Engineer: What is the target, and where does the binder sit on it?

Analyst: It is a phage tail assembly chaperone, TAC, from an unclassified Paenibacillus, possibly just one domain of it. The site spans two helical stretches and nearby loops, mixing hydrophobic and charged side chains. Every binding outcome and structure here is predicted, not measured.

Engineer: The target sequence is MAKVVKLSNKFAKDEKAGIEIGEKVYEFDASVETAMLIEDAVADGGRVSSLVSALEAVLGADAVAEIGVKQMSLTNMKILLTGLSAALQNTTYEDASARFQG

The starting design, a 94-residue minibinder, is SREERQQRFLREQAEFLFQLLGGVIAFRDGEPPDDSIRNGRAAARLAADQIDAGATVDEARAIAEPFLRRHYSAYSTALFLKIFRGIHEQALEQ

Here is the predicted structure of the unmutated complex.
Amino acid sequence: MAKVVKLSNKFAKDEKAGIEIGEKVYEFDASVETAMLIEDAVADGGRVSSLVSALEAVLGADAVAEIGVKQMSLTNMKILLTGLSAALQNTTYEDASARFQG
Amino acid sequence: SREERQQRFLREQAEFLFQLLGGVIAFRDGEPPDDSIRNGRAAARLAADQIDAGATVDEARAIAEPFLRRHYSAYSTALFLKIFRGIHEQALEQ
């Protein structure tokens, strides 16, 4: 007979992360799904179309359009993704980027 | 030259994607971010240095793989190793 373990009161509250661009904060779920979306795009070799699709799934199409992701330089898109990673990790942009950026 | 541009692309993409993946894995696995990020950066450096020195993508992967297997789960290691194939395919499409 399987034992039922009660987990409802053990789960943390839903967590949000955010990135600030200008004076606006764009929130997203700090969730396993967010991590998996980014992992899949990265593992695919980081094709621009895959990275944009992941950003749309994570931030939402309205946020992507407002930020202008599709009009970004590749340099700025990499900066955006580094910032998103830093927010997920609850760390600074500098920590997330330091060795890559030089 | 075309070869130099391909090598630069491979080096830069490996550095970026490995570091990004290391950070996301740290979040996913609930590990202290510093270890997973540091190990991802180290793997990126190993791969990038080999590619910059003229190694093929397969040779760079072979150098990075033992390090990745030492520090990451089999699942996460597979994600890192897929990056080599993906950036190689992109470089060939030039």

How do they meet?

Analyst: Binder helix 1 lays F16, L20 and V24 along target I38, V42 and L81, while helix 4 runs past target A43 to R47. This design is our first template, the best so far, against which each mutant is compared.

Engineer: What happens with F27K and I87L in the binder?

Analyst: The mutant ranks far lower. The F27 ring rests against target A30, S31, A35 and L88, whereas lysine only grazes target Q89. In helix 4, L87 keeps little of isoleucine's contact with target G45. The two edits share this result, so neither can be blamed alone.

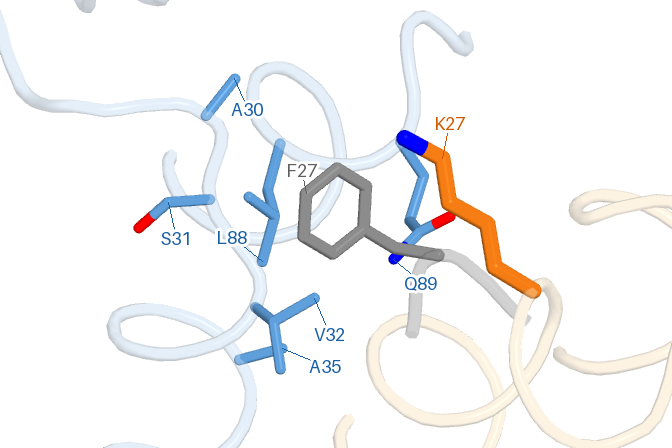
F27K beside target A30, S31, A35, L88 and Q89, with the old side chain gray, the new one orange and target residues blue. Here and below, any dashes link polar atoms that lie close in one sampled model; the discussion ignores those that don't recur across predictions.

Engineer: And G23I, in helix 1?

Analyst: It ranks far lower, with no reliable docked arrangement. Binder G23 lies just within reach of target S85 and Q89, so a branched side chain probably has no room there.

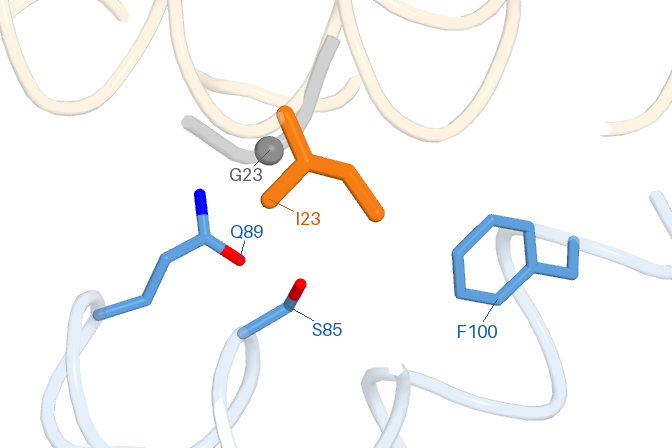
G23I with target S85, Q89 and F100.

Engineer: What about L79P with E93Q, both in helix 4?

Analyst: That pair ranks far lower, and the binder's placement becomes uncertain. In the template, L79 leans on target E39 and A43, and E93 forms a salt bridge with target R47. Proline can disrupt a helix and glutamine removes the charge, so either could matter.

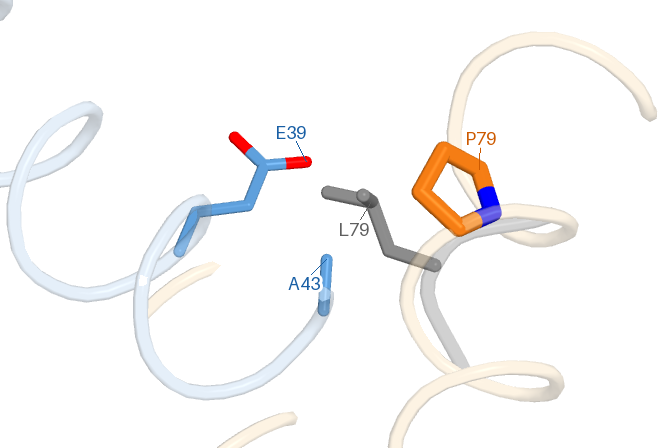
L79P with target E39 and A43.

Engineer: Suppose I87L is paired with I37D.

Analyst: The ranking is about unchanged. Binder I37, in helix 2, only brushes target Q89, and aspartate finds no lasting partner. L87 again loosens from target G45. Its being tolerated here suggests that F27K caused the earlier drop.

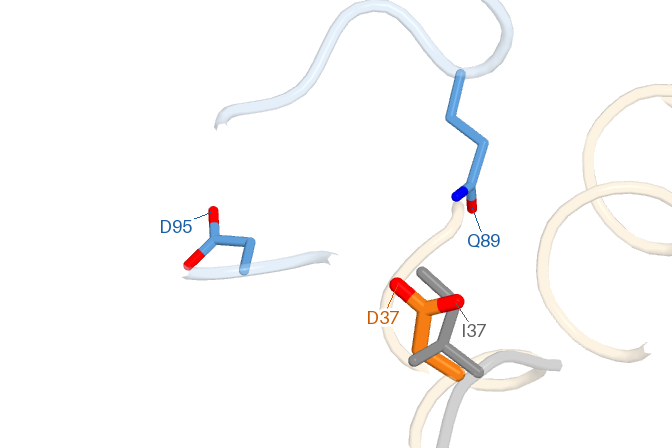
I37D with target Q89 and D95.

Engineer: How does L20D fare?

Analyst: Far lower, and no dependable complex emerges. Binder L20 nestles among target I38, V42 and L81. Burying a carboxylate among those hydrocarbons would strip away its water without offering a polar partner.

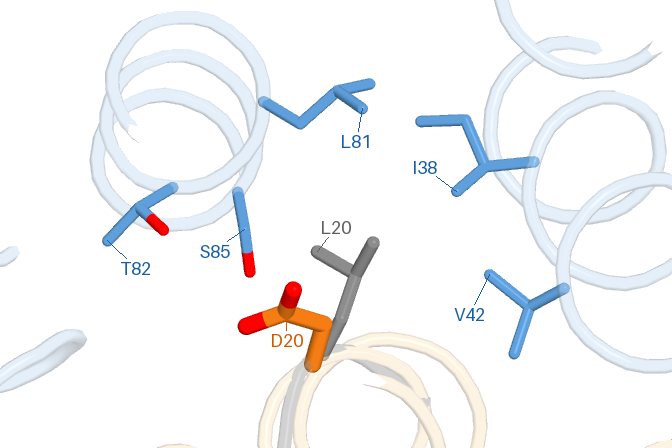
L20D, laid onto the template's pose, with target I38, V42, L81, T82 and S85.

Engineer: Next, I37T with G86Y?

Analyst: This mutant ranks far lower and has no trustworthy pose. Binder I37 is peripheral, while G86, in helix 4, skims target D44 and G45. Since position 37 accepted aspartate, tyrosine crowding that loop is the likelier cause, though it is not isolated.

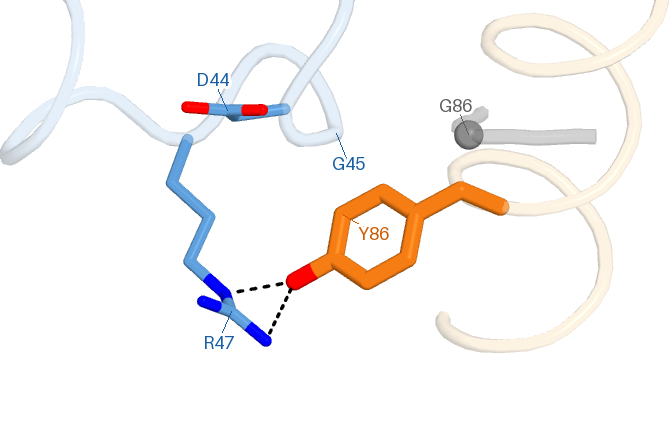
G86Y with target D44, G45 and R47.

Engineer: What does F27D do alone?

Analyst: It ranks about level with the template. Aspartate gives up the ring's contacts with target A30, S31, A35 and L88, and binder V24 and R28 lose packing against target E39. The ring therefore seems dispensable, and the contacts do not explain why the lysine mutant fared so differently.

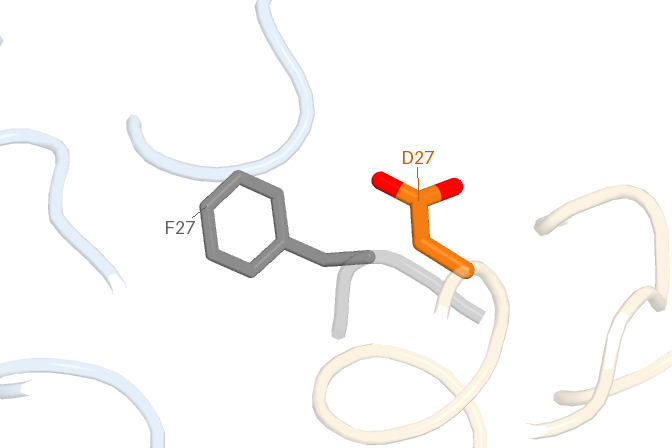
F27D, with the old binder laid onto the new pose and no target residue close enough to draw.

Engineer: And L20F?

Analyst: It ranks far higher and becomes the template. Phenylalanine keeps leucine's contacts with target I38, V42 and L81 and also reaches S85 and F100. The larger ring appears to fill this hydrophobic pocket more completely. Binder G23 gains a backbone hydrogen bond to target Q89, and binder P33 meets target R99. Those gains come with losses: binder Q13's hydrogen bond to target K78, and the contacts of binder L17 and I87 with target G45.

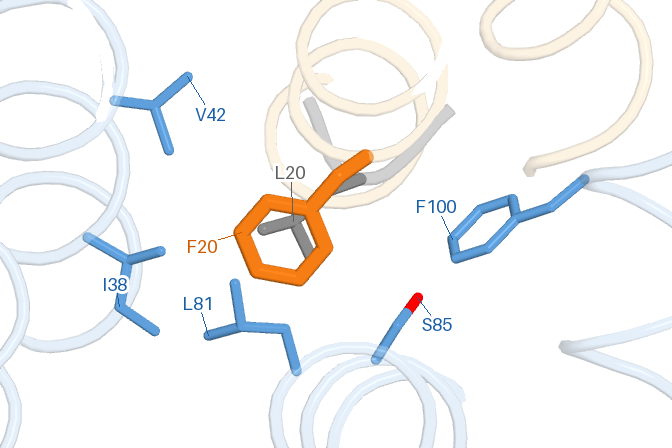
L20F with target I38, V42, L81, S85 and F100.

Engineer: On that template, what about G86N?

Analyst: The ranking holds steady, so the template stays. Where glycine hardly reached the target, asparagine lies against target D44 and hydrogen-bonds to the backbone of A43 and D44. Such exposed bonds may simply replace bonds to water.

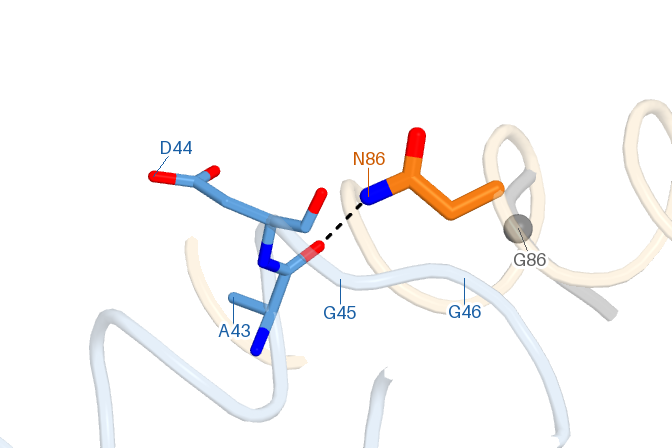
G86N with target A43, D44, G45 and G46.

Engineer: How about R28Q, in helix 1?

Analyst: That mutant ranks far lower. Binder R28 lies against target V32 and E39, forming a salt bridge with the latter. Glutamine shifts toward target A35 and offers E39 only a neutral hydrogen bond. The bridge from binder E89 to target R47 also disappears. Arginine's charge and reach probably both help on this acidic face.

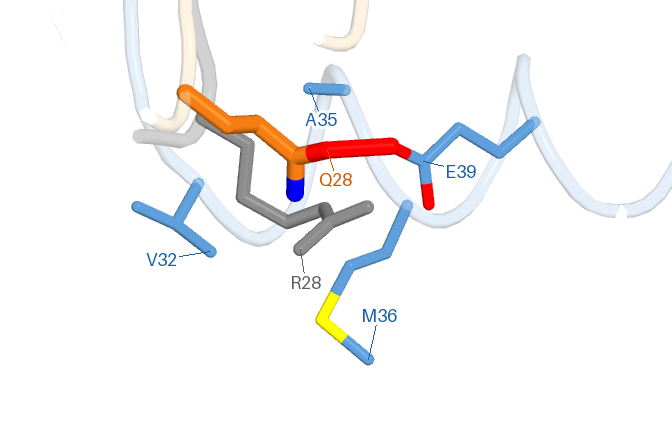
R28Q with target V32, A35, M36 and E39.

Engineer: What if R41W and I83R go in together?

Analyst: They rank far lower, leaving the docking unresolved. Binder R41, in helix 2, hydrogen-bonds to the backbone of target R99, and I83, in helix 4, sits against target V42 and A43. Tryptophan may break that bond, or a long, charged arginine may not fit at 83.

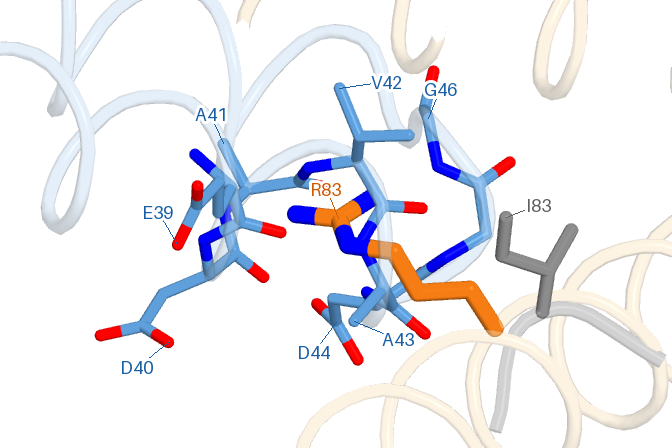
I83R, laid onto the template's pose, with target E39 through G46.

Engineer: And Y75R with I83A?

Analyst: This mutant ranks higher, and both edits enter the template. In helix 4, Y75 only grazed target M36, E39 and D40, whereas arginine forms a salt bridge with E39. A83 still touches target V42 and A43 and adds a backbone-to-backbone hydrogen bond with A43, perhaps because a smaller side chain allows a closer approach. Binder Q13 regains target K78, and binder I87 regains target G45. This mutant alone cannot divide the credit.

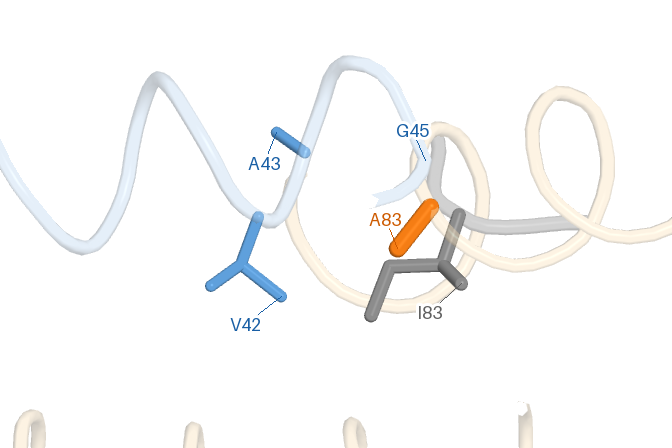
I83A with target V42, A43 and G45.

Engineer: What does F9Y change?

Analyst: The rank stays much the same, and the edit is not kept. In helix 1, tyrosine settles against target L74, which phenylalanine scarcely reached. A contact at the rim seems to add little.

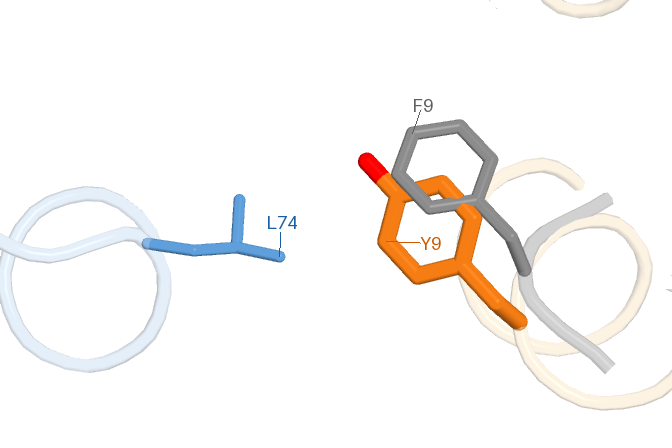
F9Y with target L74.

Engineer: K82R, in helix 4?

Analyst: It ranks alongside the template, which keeps lysine. Both side chains are long and positive and both lie against target A43, so the interface hardly changes.

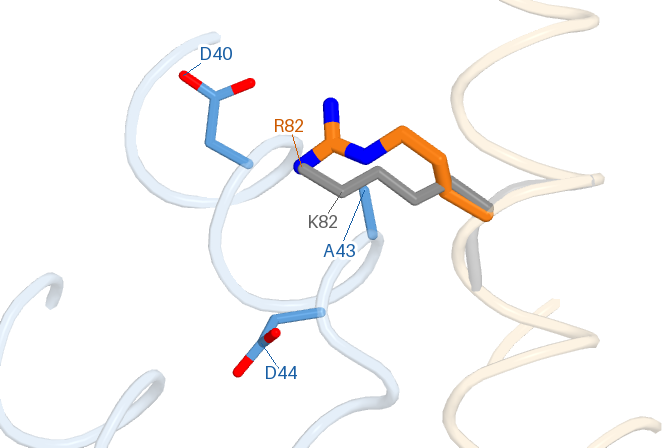
K82R with target D40, A43 and D44.

Engineer: What happens with the reversion R75Y?

Analyst: It ranks about the same, and R75 stays. The salt bridge with target E39 gives way to faint contacts with target M36, E39 and D40. That bridge therefore seems optional, pointing to I83A as the source of the pair's gain.

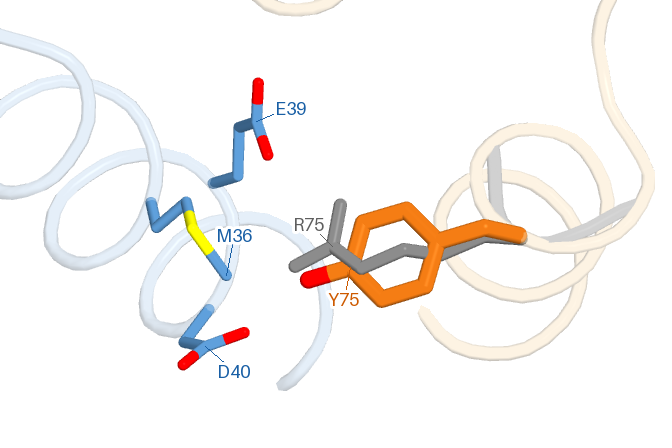
R75Y with target M36, E39 and D40.

Engineer: And I87H with Q90Y?

Analyst: The mutant ranks lower. Histidine leaves target G45 and only brushes G46. Tyrosine still lies against target R47 but lacks glutamine's hydrogen bond to the G45 backbone, and binder Q13 loses target K78. A looser hold on the loop may explain the drop, though the edits are not separated.

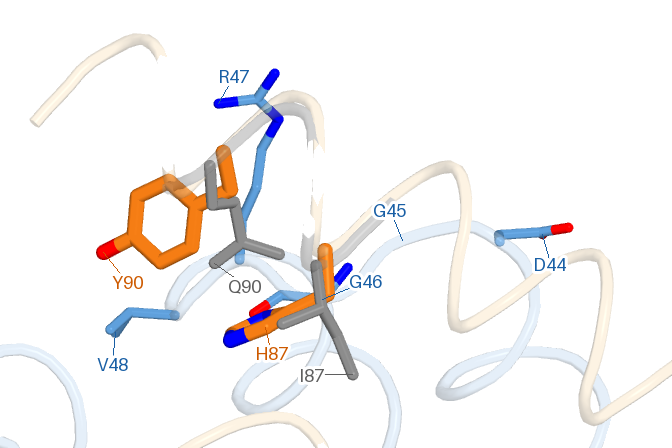
Q90Y and I87H with target D44, G45, G46, R47 and V48.

Engineer: Which design is best overall?

Analyst: The one carrying L20F, Y75R and I83A, which ranks far higher than the start and has a confidently predicted interface. Its sequence is SREERQQRFLREQAEFLFQFLGGVIAFRDGEPPDDSIRNGRAAARLAADQIDAGATVDEARAIAEPFLRRHYSARSTALFLKAFRGIHEQALEQ

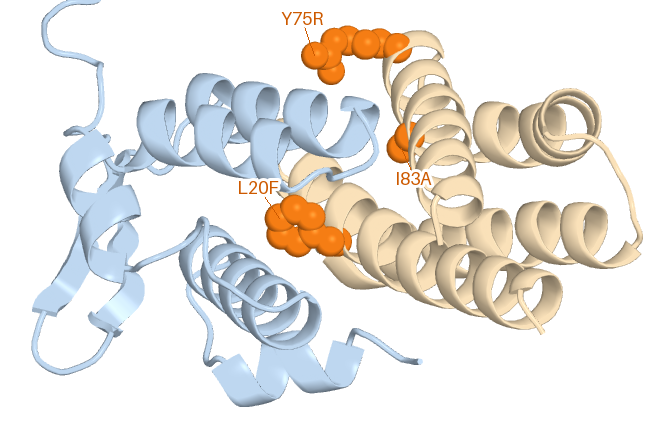
The final complex, with the target pale blue, the binder pale orange and side chains that differ from the start as orange spheres.

Engineer: So what does this target want from a binder?

Analyst: The predictions favor a large hydrophobic ring at binder position 20, among target I38, V42, L81 and F100, flanked by nonpolar F16, L21 and V24. They favor arginine at 28, paired with target E39, and small residues where the chains come close: glycine at 23 and alanine at 83. Binder Q90 and E93 supply polar partners for target G45 and R47, though neither was changed alone. Extra contacts from binder positions 9, 75 and 86 bring no clear gain.

The predictions argue against aspartate at 20, a bulky branch at 23 and neutral glutamine at 28. On the weaker evidence of paired edits, they also disfavor lysine at 27, proline at 79, tyrosine at 86, and the combinations R41W with I83R and I87H with Q90Y.